A minibinder for exo-alpha-sialidase

The starting design is a 66-residue minibinder that sits against exo-alpha-sialidase, an enzyme that trims sialic acids from glycans.

Starting design: MKIFLEEFYFDVEASSKIVKSPKDGYEDAELVYKKIDKKDKNFKEFKKFYNAIKKNYLLFKKVFKR

Target: MAPALDGEFGFAASGTCISTAAGRWYLASGGVDPGRVLRSPDGYHWDASGSEIGGGASVGVFSVRFRDAFRGIATGGDFNVANGSAYTSAWSQDGGETWTASEVFPGGYRSGASWAPGLCGVAVAVGPSGSDFTLDGGRTWKTFDTGSFDSVECLSGRVCWASGSRGRVGKLTLR

Modelled complex:
């Protein structure tokens, strides 16, 4: 692994703080400023890039997802500020070498995110204070729900599932 | 684009309100997976979702075993 910074750790709220895409591993981190995205071609040798998402004791990147070798989204924020929207998302078009903050952020911190397979630029992000979708690859987000979820996976371009604590499950249909 | 949300609630043991690791997200999904009726019209798709969450947990364990 790339050496962790003092105080750096992974937030795993959604189970997508680690993911694979296009032969690479991605790991989301926080605990220090800025939150970082680590990536590896083999799970043994890691490099890191600064996200545009903040870092701190309760702040970081919670989810990182790539749809191919180039295009990715990262979501996170401050889990102590449920509706804190600023700098809760970023996007990459170079496989995670560099990240750009979204122009319009989700409505709060988002723990899980997933691309909608087969729909260009479409992804869903969920969190304890609400959920958002993007149609432009993470550049702008729009809130569609204010209920609580922790994890999301879009199994097809038109159906996503989300789960939260206390047995809450959501089926999202994209039309 | 419109998003249609359909909610379901399963009677499961209480889980943490704050998920601290992929294990917590996996356990939440697993509790529902064990309760959902296999004849439920949503079972097949939920199982795929559960397997995706489980995969993420297994990847997390692999990284931490190094």

The binder's opening strand pairs with the target's backbone along Gly167 to Arg175. Its second helix runs from target Trp161, past Glu153, to Ile18 and Trp25. All structures and binding changes here are computational predictions, not experimental observations. Each design modifies the baseline, the best sequence so far.

Problem: What happens with F10Y in the loop after the strand and N42V in the second helix?

Solution: The design ranks higher and becomes the baseline. Tyr10 keeps phenylalanine's backbone hydrogen bond to target Gly167 and its contact with Val169, while Val42 meets target Trp161 as asparagine did. Binder Pro22 shifts toward target Phe62 and Phe79, but nothing at the replaced positions clearly explains the gain.

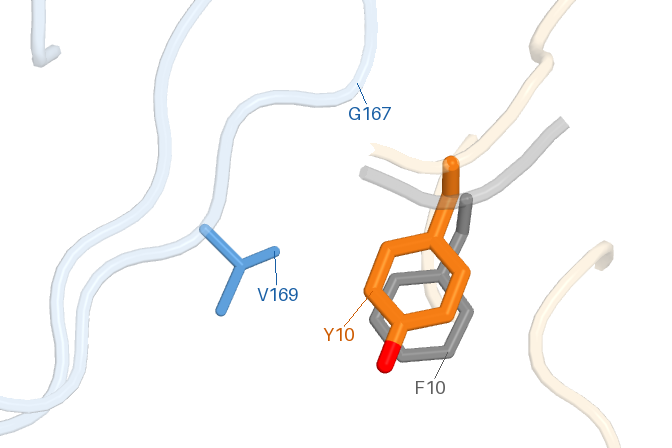
F10Y beside target Gly167 and Val169, with the old side chain gray, the new one orange and target residues blue. Throughout, dashed lines are the polar contacts of just the one model drawn; the text goes by what most predictions agree on, which may be fewer bonds.

Problem: How does the baseline respond to G25I, K48E and N56Q?

Solution: These replacements are expected to enhance affinity, and all carry forward. In the first helix, Ile25 trades glycine's backbone bond to target Ala13 for side-chain contact with Ser14 and Ser151. Gln56, longer than asparagine, keeps a hydrogen bond to the target backbone at Gly15 and adds one at Ile18. Residue 48 only grazes target Leu155 either way. Added packing and bonding may both contribute.

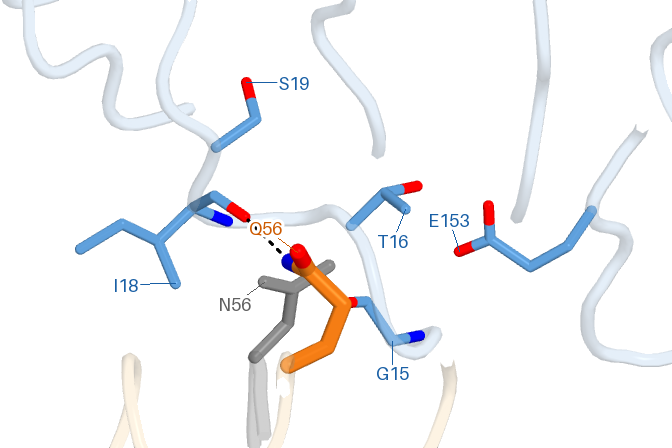
N56Q with target Gly15, Thr16, Ile18, Ser19 and Glu153.

Problem: What follows from Y10Q and V63T?

Solution: This design ranks lower. Gln10 retains the backbone bond but no longer covers target Val169. Late in the second helix, Thr63 keeps target Ile18 and exchanges Trp25 for Trp46. Both replacements bring polar groups to nonpolar surfaces, a plausible cost.

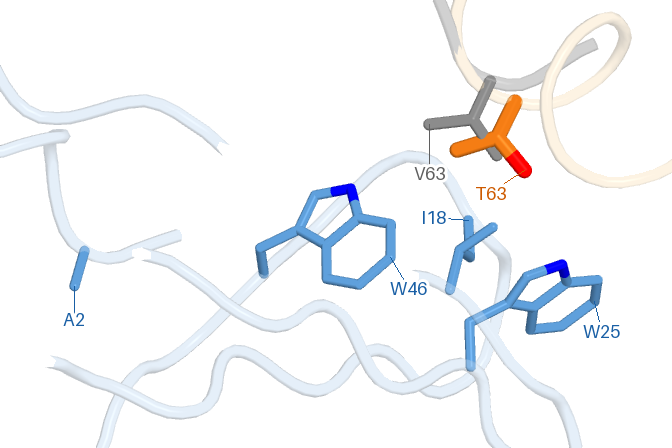
V63T with target Ala2, Ile18, Trp25 and Trp46.

Problem: Where do I3L, V19M and A52G leave the design?

Solution: It ranks about level, so the baseline stays. Leu3 fills isoleucine's place among target Phe133, Phe144, Leu172 and Leu174. In the loop, Met19 extends valine's reach to target Phe62 and Tyr109. Gly52 gives up alanine's contact with target Glu153, and binder Gln56 loses its bonds to the target backbone. Gains and losses may cancel.

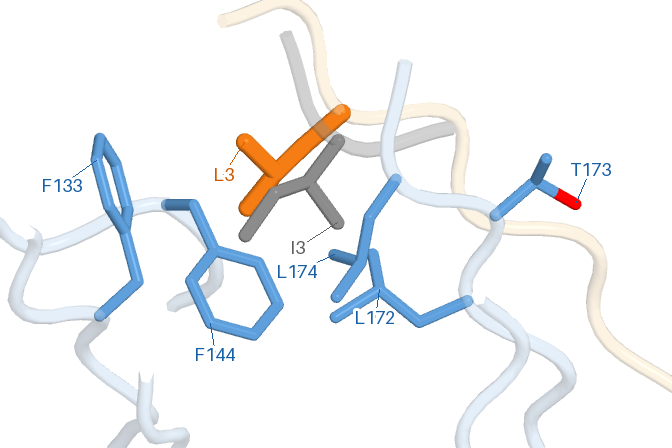
I3L among target Phe133, Phe144, Leu172, Thr173 and Leu174.

Problem: What if I3L comes with E6L?

Solution: The pair is expected to reduce affinity sharply. Leu6 touches target Gly170 and Leu172 but lacks glutamate's backbone bond to Lys171. Leu3 leaves target Phe144 and Leu172, and binder Leu5 loses Phe149 and Leu172, suggesting a displaced strand. Since the previous design tolerates I3L, suspicion falls on E6L or the combination.

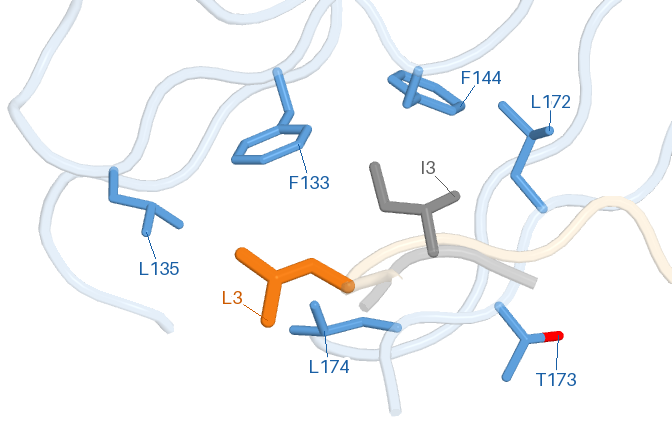
I3L with target Phe133, Leu135, Phe144, Leu172, Thr173 and Leu174.

Problem: How do F8Y and F60W fare?

Solution: Predicted affinity is essentially unchanged, and neither is kept. Tyr8 preserves the strand pairing and contact with target Trp161, though its ring leaves Val169. In the second helix, Trp60 keeps target Ile18 but loses Ala12 and Cys17. Those lost contacts appear dispensable here.

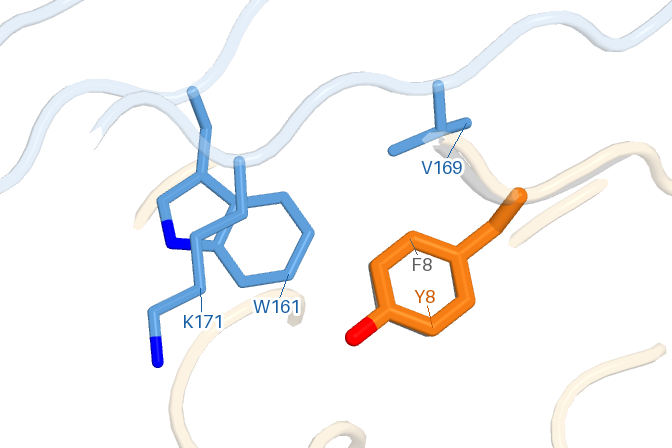
F8Y with target Trp161, Val169 and Lys171.

Problem: What comes of L5T, E7H and F8L, all in the strand?

Solution: The ranking holds steady, as does the baseline. The smaller Thr5 keeps only target Asp145, releasing Phe149, Gly170 and Leu172. His7 exchanges a salt bridge with target Arg168 for a hydrogen bond to Asp145 and contact with Phe149, perhaps compensating. Leu8 meets the same partners as phenylalanine.

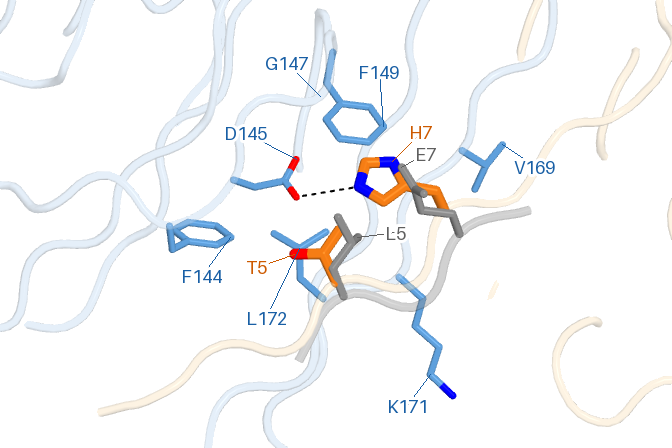
L5T and E7H with target Phe144, Asp145, Gly147, Phe149, Val169, Lys171 and Leu172.

Problem: And F4Y with E7N?

Solution: The design ranks alongside the baseline, which stands. Tyr4 preserves the backbone bond to target Thr173 and the contact with Arg175. Asn7 hydrogen-bonds to target Arg168 in place of the salt bridge, again suggesting that position 7 needs no charge.

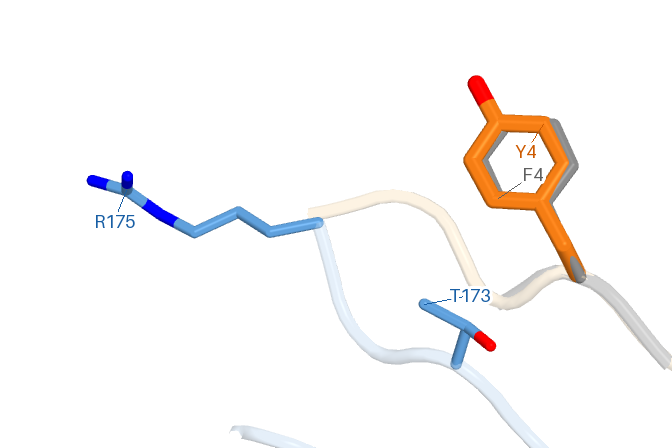
F4Y beside target Thr173 and Arg175.

Problem: What do the neighboring replacements E48Q and F49M do?

Solution: They are expected to reduce affinity. Residue 48 still just brushes target Leu155. Met49 keeps target Glu153, Trp161 and Ala162, gaining Ser151 and Val152 but losing Ser163, while binder Phe46 slips off Trp161. A flexible chain may support this helix less well than a flat ring.

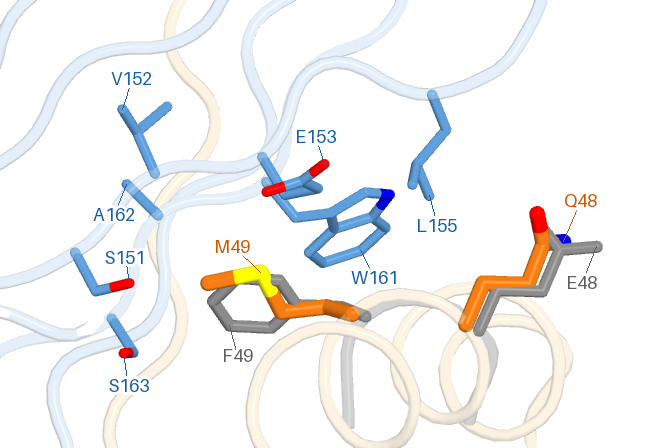
F49M and E48Q with target Ser151, Val152, Glu153, Leu155, Trp161, Ala162 and Ser163.

Problem: How does a design with E6F, V19I and F49L compare?

Solution: It ranks far lower. Leu49 falls short of target Ala162 and Ser163, and binder Phe46 again loses Trp161. Ile19 keeps target Phe79 but drops Ala13. Phe6 retains the backbone bond to target Lys171, so losing that bond cannot explain both setbacks involving position 6. Poorer filling at position 49 may contribute.

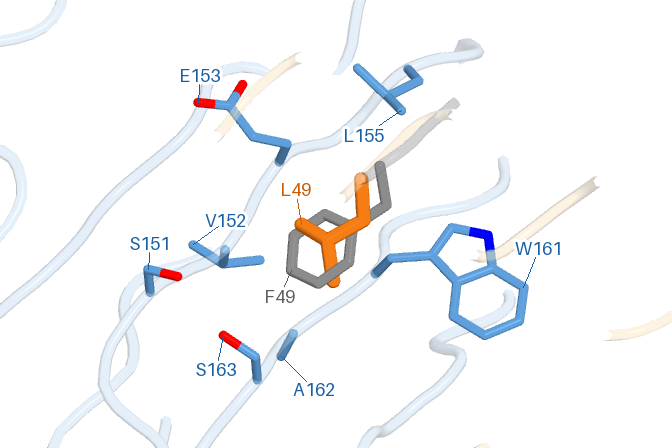
F49L with target Ser151, Val152, Glu153, Leu155, Trp161, Ala162 and Ser163.

Problem: What is the effect of V42N and A52L?

Solution: Together they are expected to enhance affinity, giving a new baseline. The restored Asn42 still touches target Trp161 and now hydrogen-bonds to Lys171, as valine's side chain cannot. Leu52 offers target Glu153 more bulk than alanine, and binder Glu45 gains a hydrogen bond to Trp161. Opposite replacements at position 42 have each accompanied a gain, so their partners may matter more.

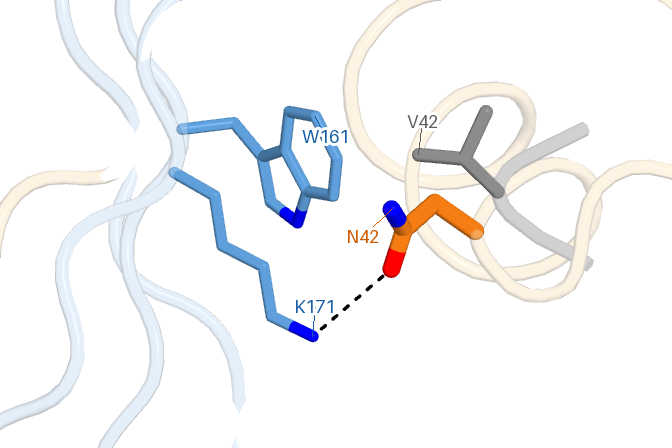
V42N beside target Trp161 and Lys171.

Problem: What about F4I, K20H and F64Y?

Solution: The ranking falls steeply. In the loop, His20 still hydrogen-bonds to target Asp150 but loses lysine's salt bridge there and its bond to Ser165. Ile4 maintains the strand pairing, and Tyr64 moves from target Leu27 to Ile18. Shorter and mostly uncharged, histidine may suit the aspartate less well, though it is not tested alone.

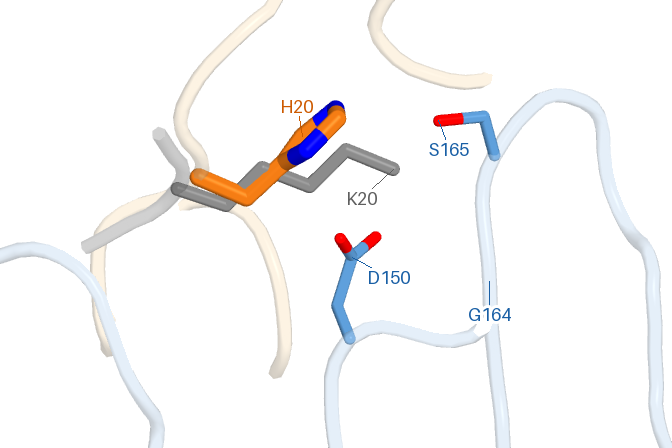
K20H with target Asp150, Gly164 and Ser165.

Problem: What results from M1Y, F8Y and F49I?

Solution: A large reduction in affinity is expected. Tyr1 spreads onto target Leu119, Arg158, Leu174 and Arg175 but leaves Phe133, while binder Ile3 loses Leu174. Ile49 touches target Leu155 but, like leucine, misses Ala162 and Ser163. Tyr8 sits as it did when tolerated earlier, pointing toward positions 1 and 49.

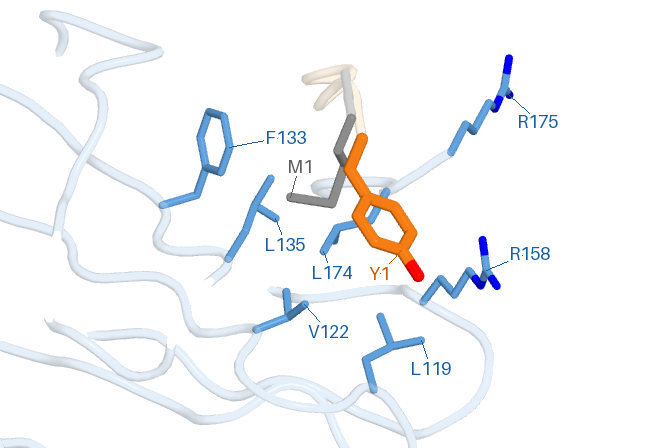
M1Y with target Leu119, Val122, Phe133, Leu135, Arg158, Leu174 and Arg175.

Problem: How do K2P, F8W and F60V affect the design?

Solution: Its rank scarcely moves, and the baseline remains. Pro2 keeps the backbone bond to target Arg175 and also rests against it. Trp8 adds target Lys171 to phenylalanine's contacts, while Val60 retains only Ile18. Positions 8 and 60 again seem accommodating about size.

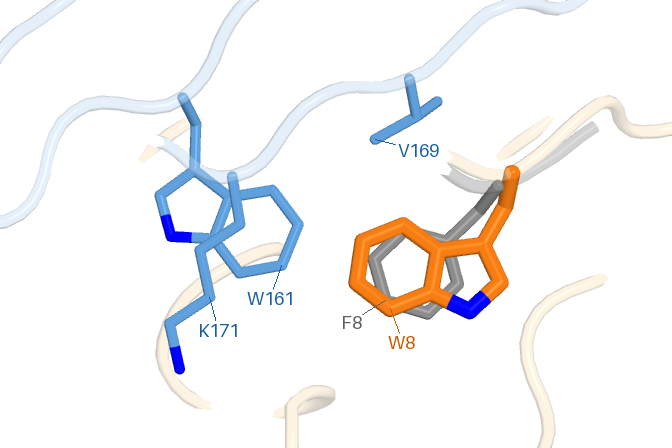
F8W with target Trp161, Val169 and Lys171.

Problem: What happens with E45I and Q56H in the second helix?

Solution: The design ranks much lower. Ile45 touches target Trp161 but cannot supply glutamate's hydrogen bond to it or the salt bridge to Lys171. His56 bonds to target Glu153 instead of the Gly15 and Ile18 backbone. An earlier design loses those Gln56 bonds without a net penalty, so E45I is the likelier, though unproven, cause.

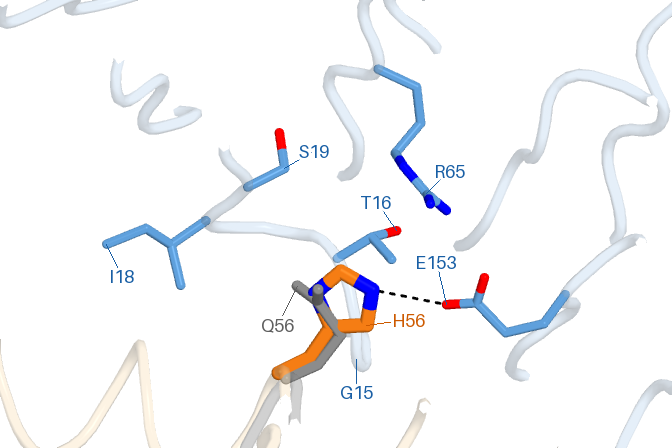
Q56H with target Gly15, Thr16, Ile18, Ser19, Arg65 and Glu153.

The best design overall carries F10Y, G25I, K48E, A52L and N56Q, with Asn42 restored. It ranks far higher than the start, and its interface is predicted with confidence.

Final design: MKIFLEEFYYDVEASSKIVKSPKDIYEDAELVYKKIDKKDKNFKEFKEFYNLIKKQYLLFKKVFKR

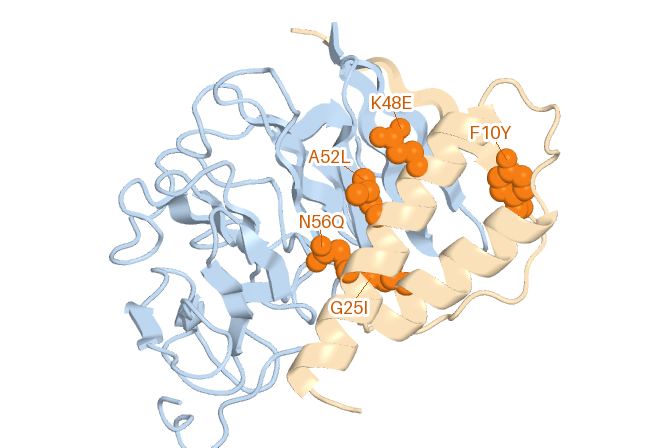
The final complex, with the target pale blue, the binder pale orange and side chains that differ from the start as orange spheres.

What does this target want? With no replacement tested alone, the answer is inferred. The predictions favor a strand paired along target Gly167 to Arg175, with a branched hydrophobic residue at binder position 3 and a ring at position 10 over target Val169. In the second helix, they favor Phe49 reaching target Ala162 and Ser163, acidic Glu45 beside target Trp161 and Lys171, bulky Leu52, hydrogen-bonding Gln56 and nonpolar Val63. Between these elements, they favor positively charged Lys20 at target Asp150 and aliphatic Ile25 against target Ser14 and Ser151.

Binder position 8 accepts varied aromatic or aliphatic side chains, and positions 7 and 60 also have latitude. The predictions discourage nonaromatic residues at 49, hydrophobic residues at 6 or 45, and polar replacements over the nonpolar patches at 10 and 63, and they suggest caution about histidine at 20 or tyrosine at 1.